Q: The target is KWG Leptospira, from Moraxella, possibly a single domain of it. Its sequence is MKIRISLNGEWRQLKKDGKYGVINKTGKVLIPFEYDSYLFPIAKGIFMIEVNGKYGAISDDGRVLIPIQYDFISEFYHDVAKVELNGETFYIDKQGNRLP

The starting minibinder is QEEVELRSFPVRIKLKSGEEVEAELVIPEKEIPPNGLLSALLRLPSGLVLIFRAKVPTSEKDESAIVAKAVEQIKARYPEVLGQ

The predicted pose of the binder on its target:
Amino acid sequence: MKIRISLNGEWRQLKKDGKYGVINKTGKVLIPFEYDSYLFPIAKGIFMIEVNGKYGAISDDGRVLIPIQYDFISEFYHDVAKVELNGETFYIDKQGNRLP
Amino acid sequence: QEEVELRSFPVRIKLKSGEEVEAELVIPEKEIPPNGLLSALLRLPSGLVLIFRAKVPTSEKDESAIVAKAVEQIKARYPEVLGQ
Repeated sequence: MKIRISLNGEWRQLKKDGKYGVINKTGKVLIPFEYDSYLFPIAKGIFMIEVNGKYGAISDDGRVLIPIQYDFISEFYHDVAKVELNGETFYIDKQGNRLP
Repeated sequence: QEEVELRSFPVRIKLKSGEEVEAELVIPEKEIPPNGLLSALLRLPSGLVLIFRAKVPTSEKDESAIVAKAVEQIKARYPEVLGQ
């Protein structure tokens, strides 16, 4: 059984020299090949990134939207993600602002 | 350069409600990374997707053992969704 993560094949995730990156249908690099772990899509056009056990999020335009600082970050559901930092669990929006 | 192969494993999982469902465990990495943190995703029949990094010994070669470790750990990460 195959699982499609990309809607309509809008992007592909590749591994180059041990690093993960994302390209679009035409081969344009959307996310540079700089990450050691699979870049989970966590919202439309937004991918989870991980560096040295810390998590953040990057846009498919190459901009880091959520700084790499969390011990855990979930998928965005209704524009909200669950995060963990230093044993505390709370929620953030797509801009990284903590929610009540 | 190689396209990342998405491998999926059907698993029976209990929801917090007690309902048992068949979900898909996706492991996009062929090898356990040197830090032992294997990427995993659990897709529920509802369409809800639960993302996790599973701690797995880098020496582990048994695929069903890897899957079992990932399932146990994702249940602990998402107690608001999954039952024991």

A: All structures and binding outcomes here are computed predictions, not laboratory measurements.

Q: What do the binder changes E24W and R43Q do?

A: Together they leave predicted stability about the same. On the binder's second strand, E24 rests against target I3, whereas tryptophan reaches target M1. Position 43 grazes I3 with either side chain. The starting design remains the reference.

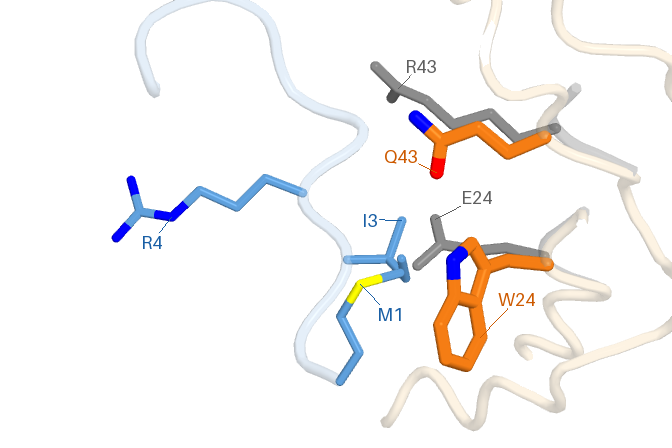
E24W and R43Q near target M1, I3 and R4, with old side chains in gray, new ones in orange and target residues in blue. The close-ups each come from a single predicted structure, whose polar contacts are dashed; the text goes by what most predictions agree on, which may be fewer bonds.

Q: What about V49I with K69R?

A: The predicted effect is neutral. Both changes are conservative: isoleucine on the fourth strand meets target E75 more lightly than valine does, and helix position 69 has no lasting target contact either way.

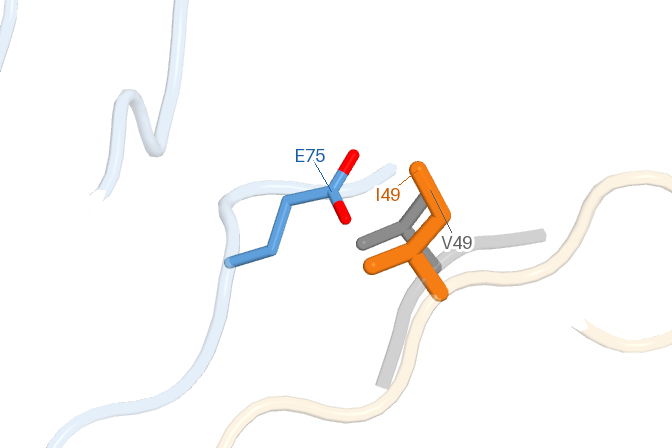
V49I beside target E75.

Q: And R43T alone?

A: It is level with the reference by the score. Threonine gives up arginine's faint contact with target I3, which suggests that this third-strand side chain contributes little.

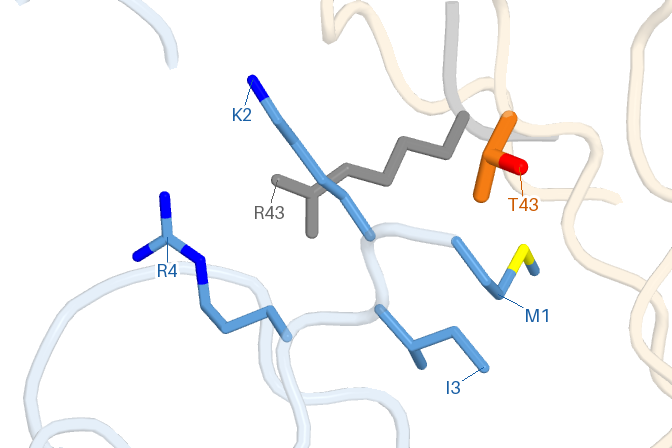
R43T with target M1, K2, I3 and R4.

Q: How does the mutant with E29K and I51L fare?

A: It is predicted to destabilize the complex. In the reference, loop residue E29 hydrogen-bonds to the backbone of target Y38, and fourth-strand I51 sits against target F40 and M48. Reversing the charge or reshaping the hydrophobic side chain could be responsible, but the mutant cannot be placed reliably on the target.

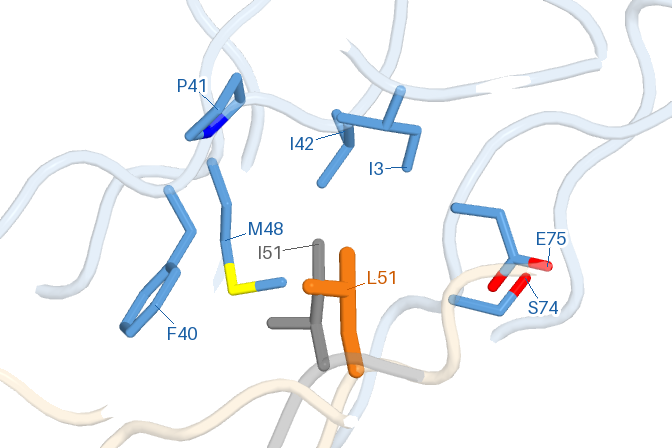
I51L among target F40, P41, M48 and S74.

Q: What happens with V26T and R77A?

A: The result is a predicted loss, with no trustworthy binding arrangement. Second-strand V26 covers target I3, and threonine is more polar. Helix residue R77 lies against target F72 and forms a salt bridge with E84, which alanine cannot do. Either change could be costly.

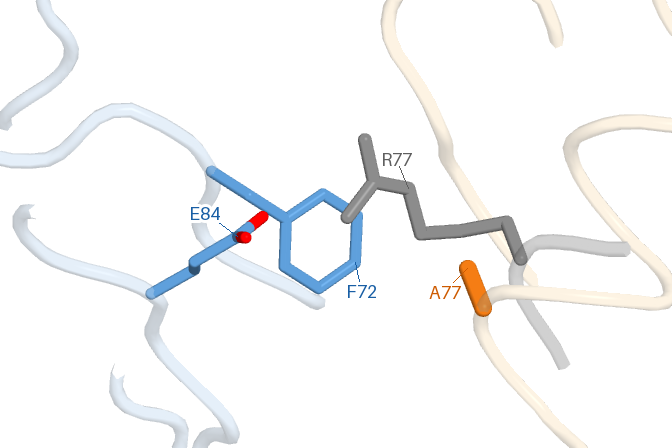
R77A with target F72 and E84.

Q: What does L48R do?

A: It brings a large predicted gain and becomes the reference. Leucine on the fourth strand has no persistent target contact, while arginine lies against target Y77. Its long, positively charged side chain plausibly suits that aromatic ring. Binder Y78 and the backbone of I51 also gain hydrogen bonds to target E75, although E29 loses its bond to target Y38.

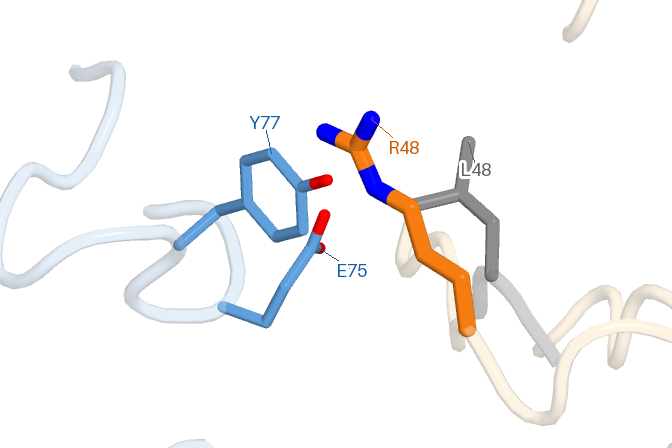
L48R beside target E75 and Y77.

Q: What if P28A and V49R are added?

A: The predicted effect is positive, and both carry forward. In the binder's loop, alanine keeps proline's contact with target Y38 but drops F40. Valine at 49 skims target E75, while arginine also brushes I5, L7 and P41. The recent hydrogen bonds to E75 disappear, so the contacts explain neither the gain nor which change supplies it.

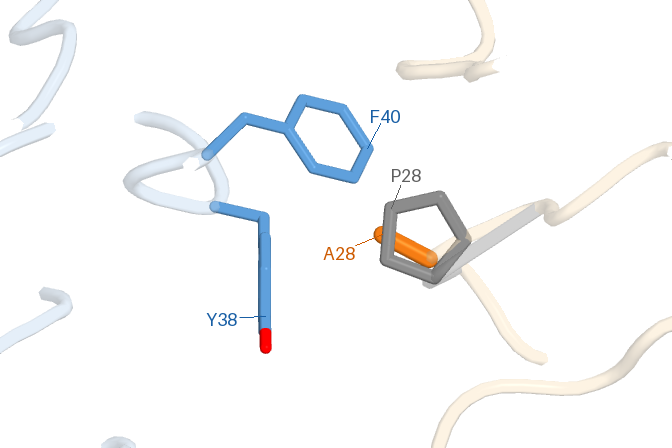
P28A with target Y38 and F40.

Q: How about L50F?

A: Predicted stability hardly moves. Neither side chain at this fourth-strand position steadily touches the target, and neighboring contacts rearrange without a net benefit.

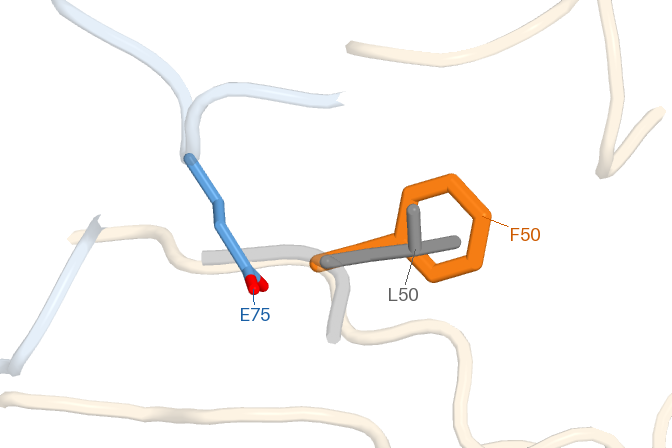
L50F with target E75.

Q: What comes of L6K?

A: This mutant is inferior by the score. On the first strand, L6 nestles against target I3, I5 and Y38 and makes a backbone hydrogen bond with I3. Lysine loses that bond and the I5 contact. A charged group probably fits poorly in this hydrophobic patch.

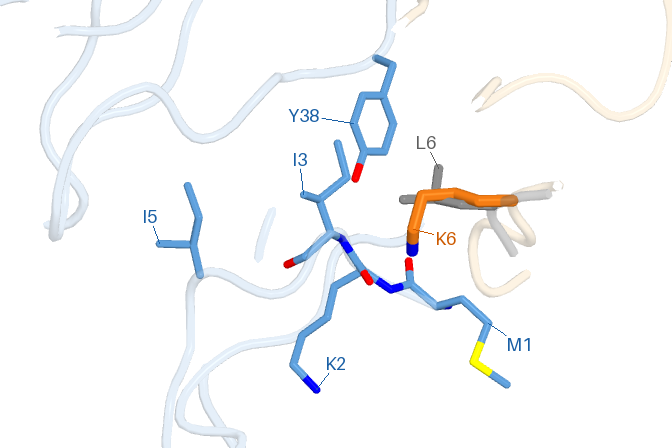
L6K with target I3, I5 and Y38.

Q: And R7F, next door?

A: There is no clear predicted gain or loss. First-strand R7 grazes target M1, whereas phenylalanine leans on K2. Binder E29 picks up interactions with target K15 and Y20, but the reference stands.

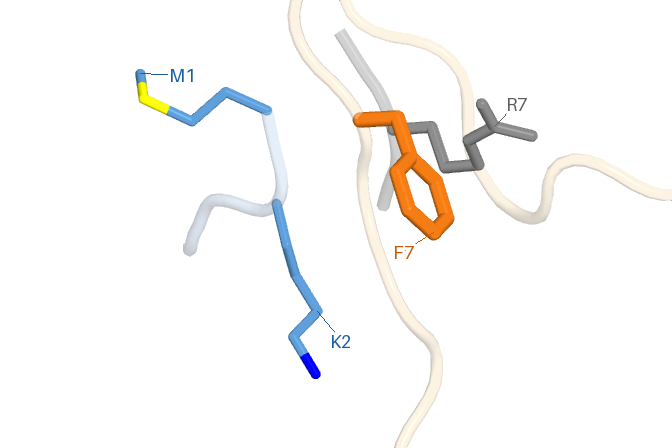
R7F beside target M1 and K2.

Q: What does R7Y give?

A: Again the predicted effect is neutral. Tyrosine also settles against target K2, so position 7 appears to tolerate a ring without profiting from it.

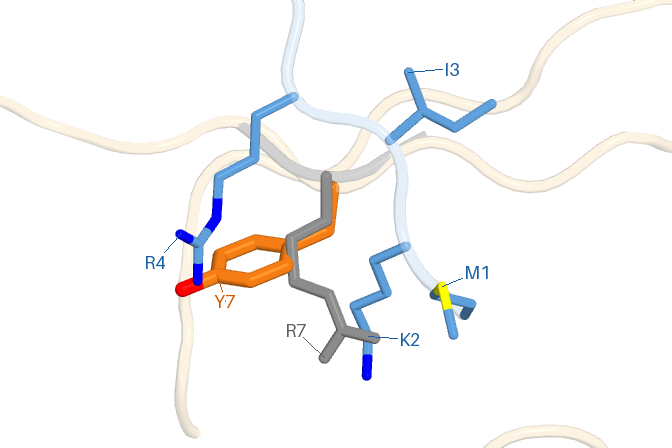
R7Y with target M1, K2, I3 and R4.

Q: How does R53K compare?

A: It ties with the reference by the score. Lysine on the fourth strand still lies along target Y55 but lacks arginine's hydrogen bond to it, suggesting that this bond is dispensable.

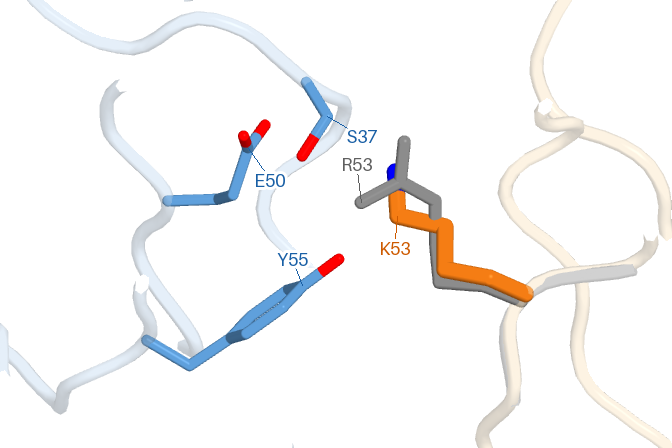
R53K with target S37, E50 and Y55.

Q: What about L6F?

A: The change is predicted to destabilize the complex. Phenylalanine retains the contacts with target I3, I5 and Y38 but loses the backbone bond to I3, as lysine does. Hydrophobicity alone seems insufficient: leucine's size and shape may let the strands pair more closely.

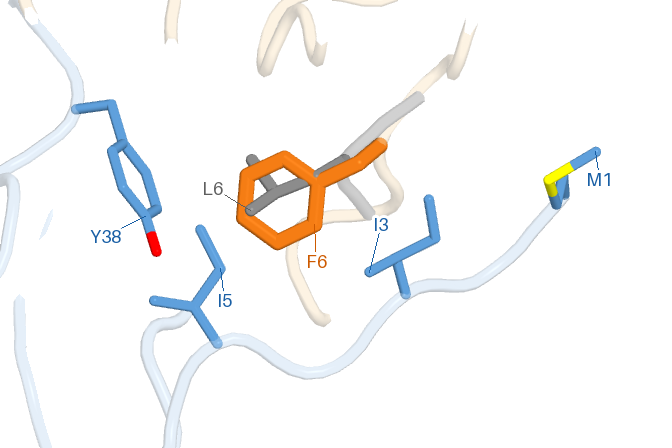
L6F with target I3, I5 and Y38.

Q: What happens with R49G?

A: The complex is predicted to be about as stable. Glycine keeps only a slight touch on target E75, losing those with I5, L7 and P41. The arginine side chain therefore seems to add little here, though it stays in the reference.

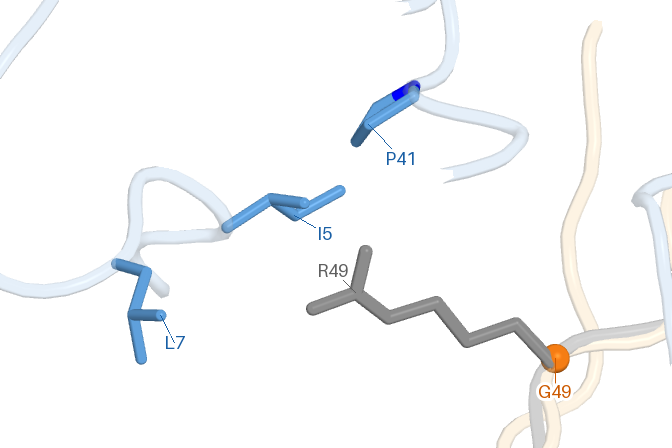
R49G with target I5, L7 and P41.

Q: And L41E together with F52Q?

A: The pair is predicted to stabilize the complex and joins the reference. Third-strand L41 presses on target F40, while glutamate only skims F40 and R4. On the fourth strand, F52 grazes target F72, and glutamine grazes both F72 and F40. Binder L6 and S39 gain contacts with target R4 and Y38, respectively. Glutamate's attraction to R4 might help, but the two changes cannot be separated.

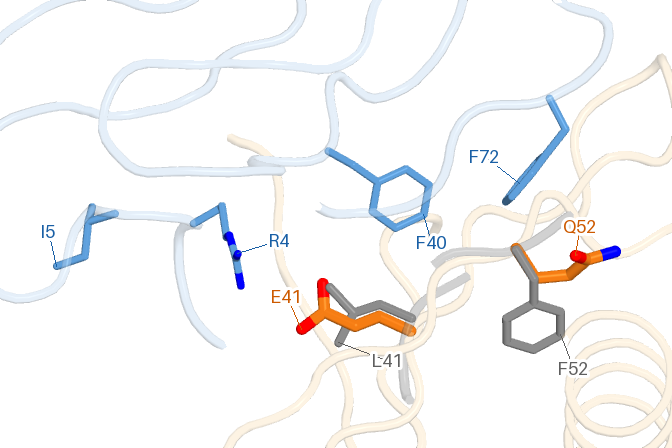
L41E and F52Q with target R4, I5, F40 and F72.

Q: What do E2Y and L50P do?

A: Their predicted effect is negative. First-strand position 2 keeps its backbone bond with target K15, though tyrosine removes a negative charge near that lysine. Proline at 50 lightly meets target E75, where leucine has no steady contact. Since phenylalanine is tolerated there, proline may be distorting the strand, but E2Y could equally matter.

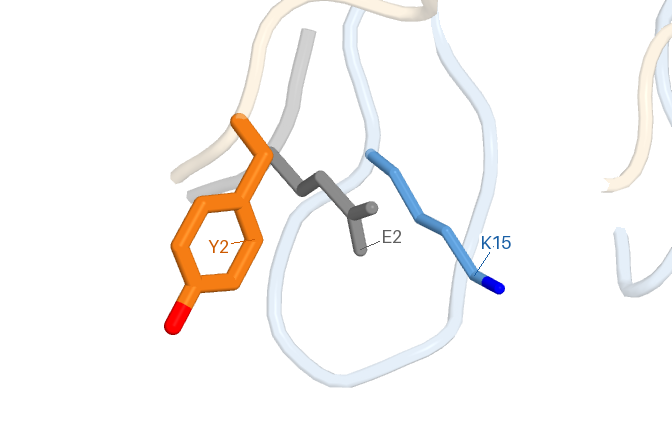
E2Y beside target K15.

Q: How does Q1Y fare?

A: It is superior by the score and becomes the reference. At the binder's N-terminus, glutamine touches target L14, while tyrosine spreads across L14, K16, I23 and F33. The broad ring plausibly suits this mostly hydrophobic surface. Binder V4 also switches its backbone partner from target Q13 to S6, so altered strand pairing may contribute.

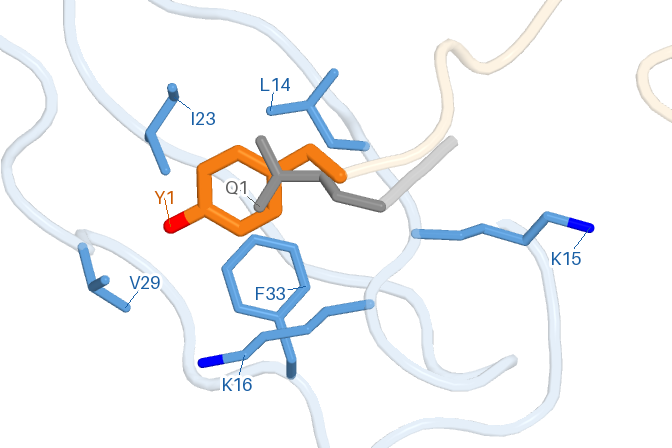
Q1Y with target L14, K16, I23 and F33.

Q: What about P79E and E80Q?

A: They produce a predicted loss. In the loop after the helix, P79 brushes target K82 and E80 forms a salt bridge with it. Neither replacement keeps a steady target contact, and binder R77 loses its backbone bond to K82. Removing the charge pair is a likely cause, although losing proline's rigidity could also matter.

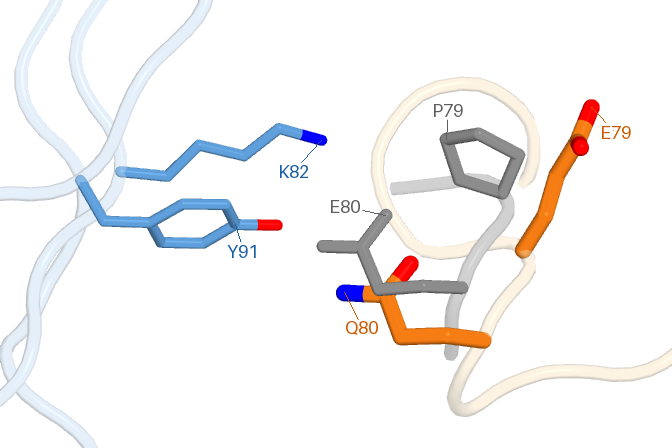
P79E and E80Q with target K82 and Y91.

Q: Which design is best overall?

A: The one carrying Q1Y, P28A, L41E, L48R, V49R and F52Q. It is far superior to the start by the score, and its interface is predicted with confidence. Its sequence is YEEVELRSFPVRIKLKSGEEVEAELVIAEKEIPPNGLLSAELRLPSGRRLIQRAKVPTSEKDESAIVAKAVEQIKARYPEVLGQ

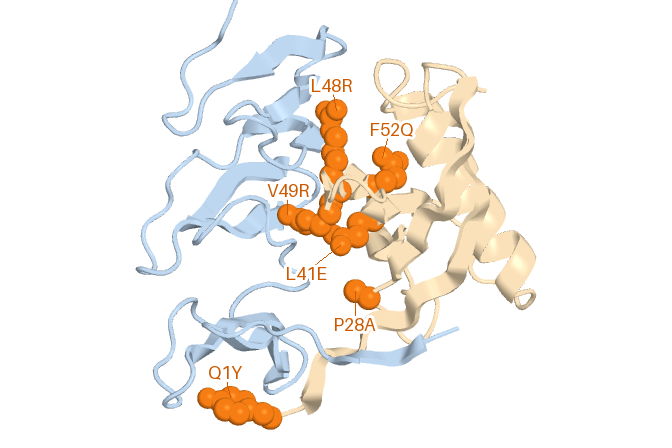
The final complex, with the target in pale blue, the binder in pale orange and side chains that differ from the start as orange spheres.

Q: What does this target want from a binder?

A: The predictions favor a first strand whose backbone pairs with the target, through binder positions 2, 4, 6 and 8 to target K15, S6, R4 and K2. Along it, they favor tyrosine at 1 for the target's L14, I23 and F33 patch, and leucine at 6 against target I5 and Y38. Arginine at 48, facing target Y77, gives the largest predicted gain.

The best design also sets hydrophobic I51 against target F40, M48 and F72, and pairs R77 with target E84 and E80 with target K82. These look worth keeping, though each is only altered alongside another change. The same caution applies to the favored alanine at 28, glutamate at 41 and glutamine at 52. Positions 7, 43 and 49 appear tolerant, and 53 accepts arginine or lysine.

The predictions argue against lysine or phenylalanine at binder position 6 and, less certainly, against proline at 50 or removing the charges that form salt bridges at 77 and 80.